User: What is the target, and where does the binder sit?

Advisor: It is 2-amino-4-hydroxy-6-hydroxymethyldihydropteridine diphosphokinase from Oceanospirillum, an enzyme of folate synthesis. The binder, a nanobody, sits across helices, a strand and loops, including the C-terminal tail. All structures and binding outcomes here are computed rather than measured.

User: The target sequence is: MARVYLSLGSNIEAEKYILKGLDALYQAYGDLQLSPAVESEPVGFQGDNFINLMAVIETDLPLAELSRQLRQIEYDHGREEHVVKFSGRTLDIDIVMIDDLCGEHDGIRLPRRDLFEHGYMLYPTSLMEPDLVPPGQEKTARQLWQVFPHTEQQLWLRELFWQGRNISEVQE

The starting nanobody is: DVQLQASGGGSVQAGGSLRLSCVASQNINLFLSIGWYRQVPGSQRERVALIRFDSTEYAGSVEGRFTISRDNAKNSIYLQMNNLKPEDSAVYYCRADGLGEYWGQGTQVTVSS

Structure prediction before any mutation:
């Protein structure tokens, strides 16, 4: 069983499609480890806010087959038939990390570079696993966030209720 | 790295009011929760008021008299304390939870009869 870190994102009916994405992942792969959800304003265009979070699954699937299944989930939940075209997404599910894998595997770069370049991916990862050292890094996720350039007006935590619980809440 | 600066304590007669302030060094929208605690010497800190997203929670002993609020533009949270009683005398601390647990320096509130 490999641990696979997925990033979910949406800015078209974002809450609805994120929850549908979580349902689909749960049905396909079982229990999910989830980060808090984050929201951000679109940068450089007019549009609805983004909602993002990280999900961890465990699977024995080969990467190519997992990638195909995730693509099918995206297709089933947006199918590119919506009229808002710019950077809009009904549901985007990206593979970010698989165990300790580094480099290109089946055409997919691991870790995904976006993890280190965007607060909407790094911050929820750091909240979920602050002591994780991503493959190829010397710093923990917490430490990476501490030195991450701030654009703090663009990102905030938000509630998201899935299966009767607020996934953005941590136990006190 | 994250700093909280609490202020606004002082002495007041019973029935009076005080407003506590806490300024964060970073965007308070990235905290999972923010609140106020108080401590009397020899006792554990007790939670007084908490903001979690858009919800507020209060200790039963202060509900109806205290109001917690936030100003995101100033990275600040406040505790408006009305109808103060001698048993409200304590050192008040602001607390935020995020990647870690962060505490402000205490501010003394003293309510005399």
């Amino acid at each position: 069983m490999a641990r696979v870190y997925l990033s979910l994102g949406s800015n078209i009916e974002a809450e609805k499609y994120i929850l549908k994405g979580l349902d689909a992942l749960y049905q396909a792969y079982g229990d999910l480890q989830l980060s808090p959800a984050v929201e951000s304003e679109p940068v450089g265009f007019q549009g609805d806010n983004f909602i993002n979070l990280m999900a961890v699954i465990e699977t024995d699937l080969p990467l190519a087959e997992l990638s195909r299944q995730l693509r099918q989930i995206e297709y089933d939940h947006g199918r590119e038939e919506h009229v808002v075209k710019f950077s809009g997404r009904t549901l985007d599910i990206d593979i970010v990390m698989i165990d300790d894998l580094c480099g290109e595997h089946d055409g997919i770069r691991l870790p995904r570079r976006d993890l280190f370049e965007h607060g909407y991916m790094l911050y929820p990862t750091s909240l979920m696993e602050p002591d994780l050292v991503p493959p190829g890094q010397e710093k923990t996720a917490r430490q990476l966030w501490q030195v991450f350039p701030h654009t703090e007006q663009q990102l905030w935590l938000r509630e998201l209720f899935w299966q009767g619980r607020n996934i953005s809440e941590v136990q006190e | 790295d994250v700093q909280l600066q609490a202020s606004g304590g002082g002495s007041v007669q019973a029935g009076g009011s005080l407003r506590l302030s806490c300024v964060a060094s970073q965007n308070i929208n990235l905290f999972l929760s923010i609140g106020w605690y108080r401590q009397v010497p020899g006792s554990q800190r007790e939670r007084v008021a908490l903001i979690r997203f858009d919800s507020t929670e209060y200790a039963g002993s202060v509900e109806g008299r205290f109001t917690i609020s936030r100003d995101n533009a100033k990275n600040s949270i406040y505790l408006q304390m009305n109808n103060l009683k001698p048993e409200d005398s304590a050192v008040y601390y602001c607390r935020a939870d995020g990647l870690g647990e962060y505490w402000g320096q205490g501010t003394q509130v003293t309510v005399s009869s």

Numbering is sequential along each chain, not by an antibody scheme, and the template means the best design so far. The first trial is Q26R, at a CDR1 glutamine with no steady target contact. Is binding preserved?

Advisor: No, predicted binding is greatly reduced, and the template stays. The variant has no reliable placement, and the contacts don't explain why.

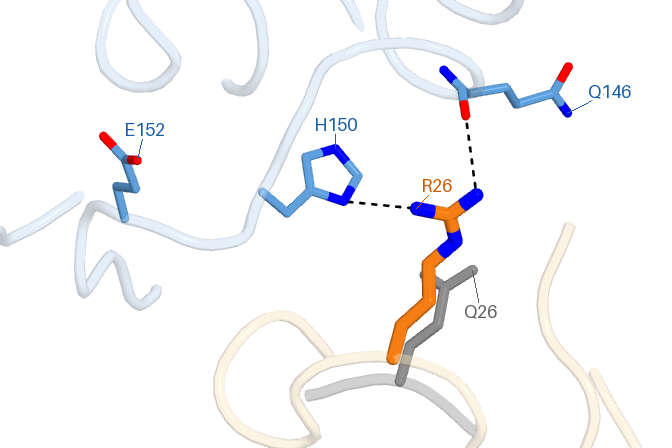
Q26R near target Gln146, His150 and Glu152, with the old side chain gray, the new one orange and target residues blue. Each close-up shows one of several predicted models, with close polar atoms joined by dashes; the text goes by what most predictions agree on, which may be fewer bonds.

User: Binder Asn29 in CDR1 rests against target Trp156 and shares a backbone hydrogen bond with Leu157. Does N29W give the target a stronger partner?

Advisor: No, a much weaker one is predicted, so Asn29 stays. No convincing complex emerges. A bulky, rigid ring may fit poorly where the two backbones meet.

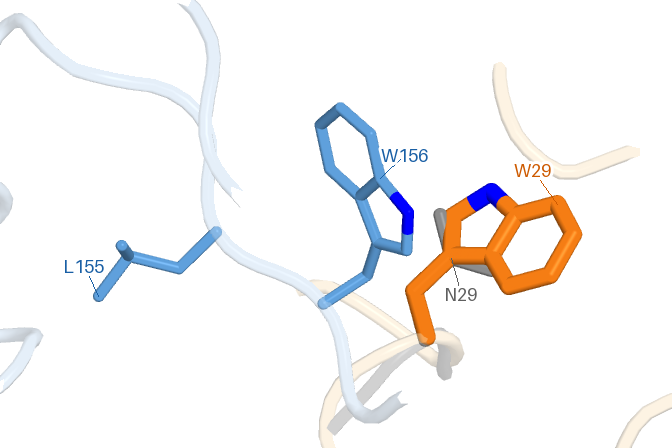
N29W beside target Leu155 and Trp156.

User: Binder Leu30 nestles among target Tyr123, Trp145 and Leu155, its backbone hydrogen-bonded to Tyr123. Would you expect L30R to destabilise the complex?

Advisor: Yes, severe destabilisation is predicted, and the mutation is dropped. Its contacts are uncertain, but burying a charge in this hydrophobic patch is probably costly.

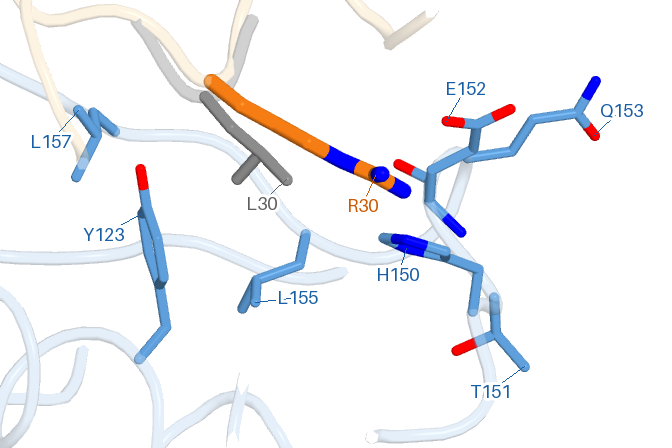
L30R laid onto the template's pose, near target Tyr123, Glu152, Leu155 and Leu157.

User: Binder Asn27 only grazes target Leu155. Would N27S bind better or worse than the template?

Advisor: Neither; predicted binding is about the same, so the template stands. Serine makes no lasting contact, and there was probably little to lose.

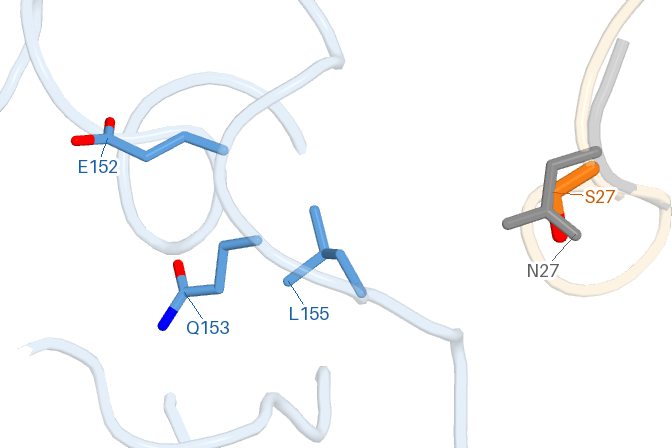
N27S near target Glu152, Gln153 and Leu155.

User: Binder Leu32 lies against target Leu157 and Val170, while Gly98 in CDR3 brushes target Tyr123 and Leu127. What is the expected effect of L32S+G98R?

Advisor: It is expected to diminish binding sharply, and neither is kept. The binder's position becomes uncertain. Serine may sacrifice hydrophobic contact, or arginine may crowd the interface; this trial cannot separate them.

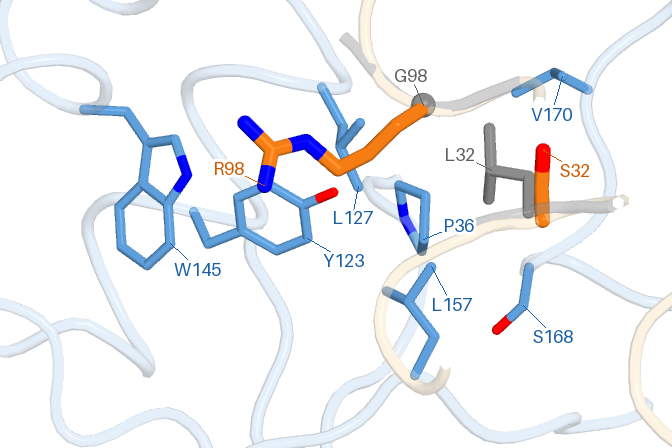
L32S+G98R overlaid on the template's pose, with target Tyr123, Leu127, Leu157 and Val170.

User: L30N+L32F replaces the binder leucines facing target Tyr123 and Val170, respectively. Is binding preserved?

Advisor: No, it falls steeply in the prediction, so both leucines stay. Without a trustworthy structure, I can only suggest that asparagine is too polar or phenylalanine too large.

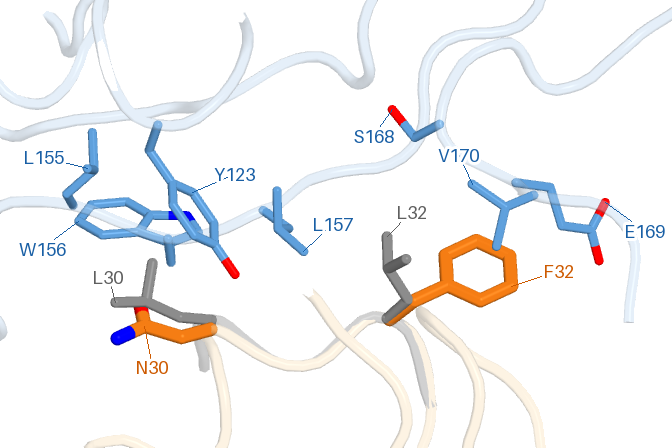
L30N+L32F placed in the template's pose, beside target Tyr123, Leu155, Leu157 and Val170.

User: N29F+G98L alters the binder's contact with target Trp156 and its light touch on Tyr123 and Leu127. Does that make a stronger partner?

Advisor: No, a far weaker one is predicted, and the pair is discarded. No dependable arrangement appears. Phenylalanine may share tryptophan's difficulty at binder position 29, or position 98 may lack room for a large side chain.

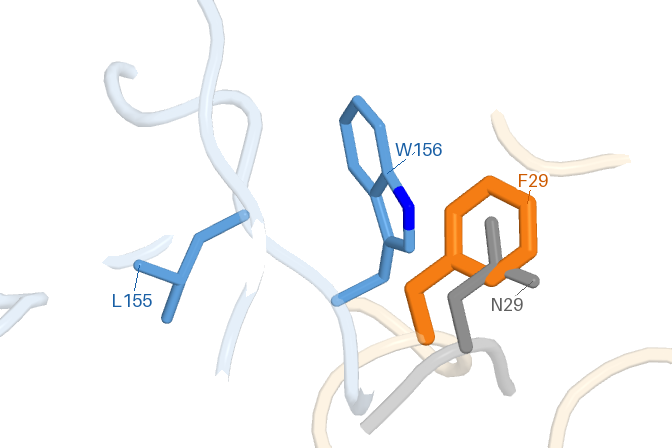
N29F next to target Leu155 and Trp156.

User: Binder Phe53 in CDR2 covers target Leu157, Arg158, Glu159 and Ser168, whereas binder Asn27 hardly reaches target Leu155. Would N27D+F53A destabilise the complex?

Advisor: Yes, heavily, according to the prediction, so the template is unchanged. New contacts cannot be assigned. Losing the broad aromatic surface is a plausible cause, though the added negative charge could contribute.

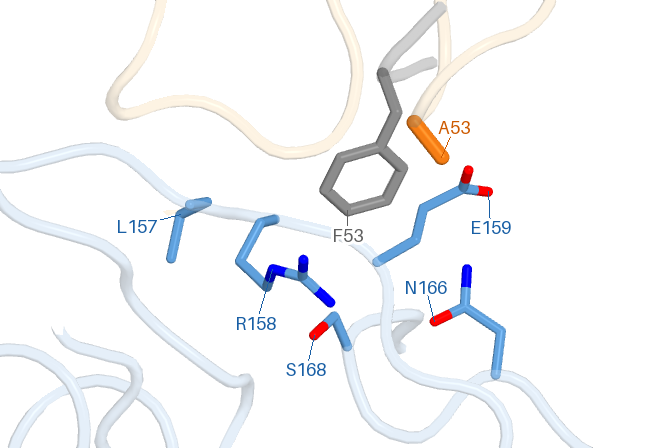
F53A superimposed on the template's pose, with target Leu157, Arg158, Glu159 and Ser168.

User: Binder Leu99 in CDR3 contacts target Tyr123, Ser126, Leu127, Arg142 and Trp145, and its backbone hydrogen-bonds to Arg142. Would L99I bind better or worse?

Advisor: Better, as modelled, and it becomes the template. Ile99 trades target Leu127 for Pro130 and loses the hydrogen bond, while binder Leu32 gains target Pro36. Branching nearer the backbone may suit this surface while keeping it covered by a hydrophobic group.

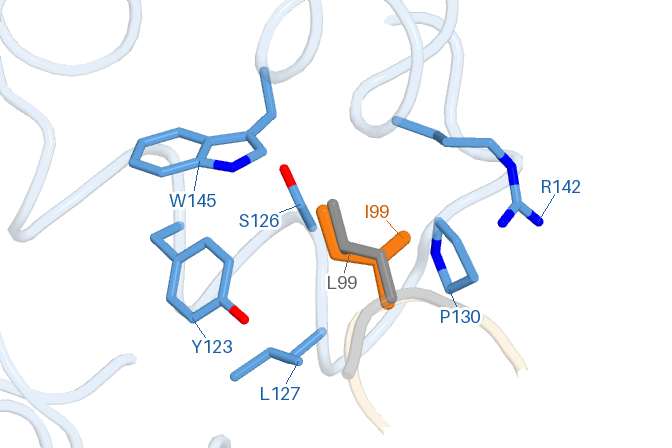
L99I among target Tyr123, Ser126, Leu127, Pro130, Arg142 and Trp145.

User: Binder Asn29 still meets target Trp156 and Leu157, and binder Leu30 touches target Tyr123 and Leu155. What should N29V+L30Q do to binding?

Advisor: It is expected to diminish it greatly, leaving L99I as the template. The complex is poorly defined. Another polar replacement for Leu30 may be responsible, but valine's effect is not isolated.

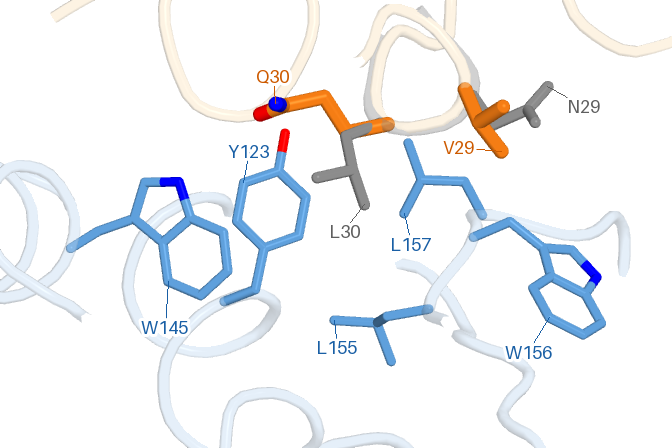
N29V+L30Q laid onto the template's pose, near target Tyr123, Trp145, Leu155 and Trp156.

User: N29Q+D97R changes that same asparagine and binder Asp97, which just skims target Val170. Is binding preserved?

Advisor: Preserved and improved in the prediction, so both join the template. Gln29 retains the contacts with target Trp156 and Leu157, and Arg97 forms a salt bridge with target Glu172. Elsewhere, binder Asn27 hydrogen-bonds to the target's Leu155 backbone, binder Leu30 reaches target Trp156, and binder Arg52 pairs with target Glu169. Reversing a charge beside the acidic tail plausibly helps, although neither mutation is tested alone.

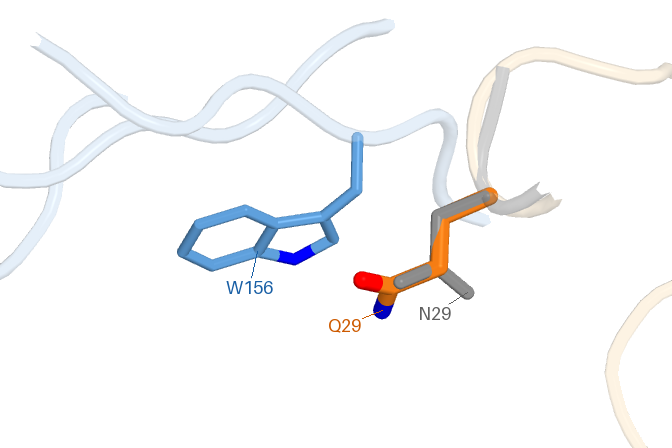
N29Q beside target Trp156.

User: L30S+R52W replaces the binder leucine touching target Tyr123, Leu155 and Trp156, and the arginine paired with target Glu169. Is this a stronger partner?

Advisor: No, it is predicted to be far weaker and is set aside. No clear binding mode emerges. Lost hydrophobic contact, a lost salt bridge or both could account for it.

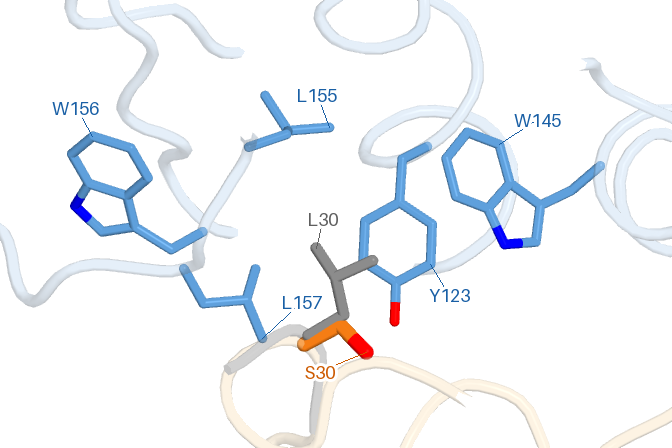
L30S overlaid on the template's pose, with target Tyr123, Trp145, Leu155 and Trp156.

User: R52I+I99Y changes that arginine again, along with binder Ile99, now against target Tyr123, Ser126, Leu127, Arg142 and Trp145. Would you expect destabilisation?

Advisor: Yes, a large loss of stability is predicted, so the template holds. The placement is unreliable, but isoleucine cannot form the salt bridge, and tyrosine may be too big to settle against the helices.

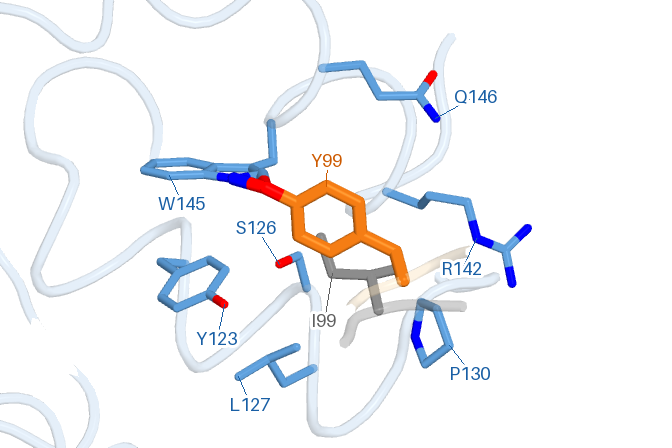
I99Y amid target Tyr123, Ser126, Leu127, Arg142 and Trp145.

User: In CDR3, Gly100 makes glancing contact with target Arg142, and binder Glu101 has no steady target partner. Would G100D+E101I bind better or worse?

Advisor: Better, by prediction, and both are carried forward. Asp100 lies against target Arg142 and forms a salt bridge with it. Ile101 finds no steady partner, and binder Leu32 loses a contact with target Leu127. The new charge pair is the likeliest explanation, but the mutations are not separated.

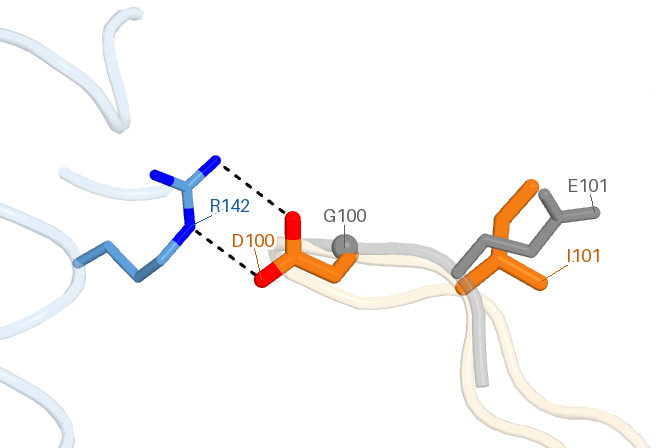
G100D+E101I near target Arg142.

User: Binder Gln29 leans on target Trp156 and bonds to the Leu157 backbone. What is the expected effect of Q29R?

Advisor: Essentially no effect is expected, so Gln29 remains. Arginine keeps both interactions, suggesting that a long side chain is acceptable here if it is flexible.

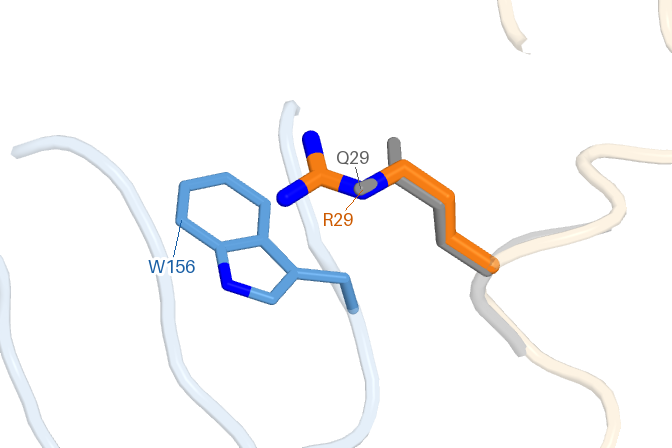
Q29R alongside target Trp156.

User: Which design is best overall?

Advisor: The one carrying N29Q+D97R+L99I+G100D+E101I. It has a confidently modelled interface and is predicted to bind far better than the start.

Its sequence is: DVQLQASGGGSVQAGGSLRLSCVASQNIQLFLSIGWYRQVPGSQRERVALIRFDSTEYAGSVEGRFTISRDNAKNSIYLQMNNLKPEDSAVYYCRARGIDIYWGQGTQVTVSS

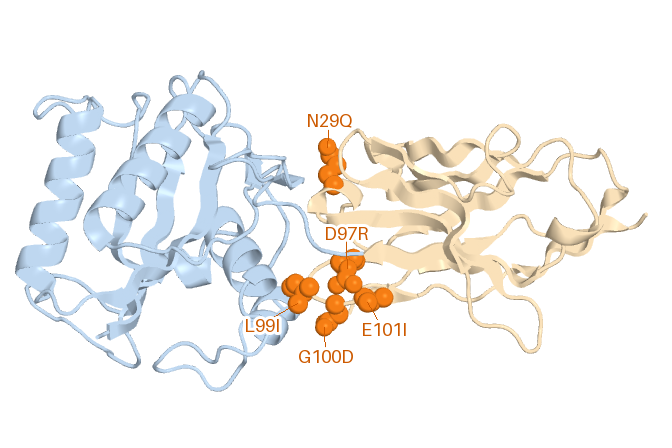
The whole final complex, with the target pale blue, the binder pale orange and side chains that differ from the start as orange spheres.

User: What does this target want from a binder?

Advisor: The predictions favor a hydrophobic centre built from medium-sized aliphatic side chains. Binder Leu30 and Ile99 meet target Tyr123 and Trp145, and binder Leu32 meets target Pro36, Leu157 and Val170. Binder Phe53 adds an aromatic face over target Leu157 to Glu159. Binder position 29 pairs its backbone with target Leu157 and accommodates asparagine, glutamine or arginine.

Around that centre, they favor complementary charges: binder Arg95, Arg97 and Arg52 by target Glu172, and binder Asp100 opposite target Arg142.

They disfavor arginine at binder positions 26 and 30 and tryptophan at 29. With less certainty, because these mutations come in pairs, they also argue against other polar residues at 30, phenylalanine or valine at 29, large side chains at 98, tyrosine at 99, and giving up Leu32, Arg52 or Phe53.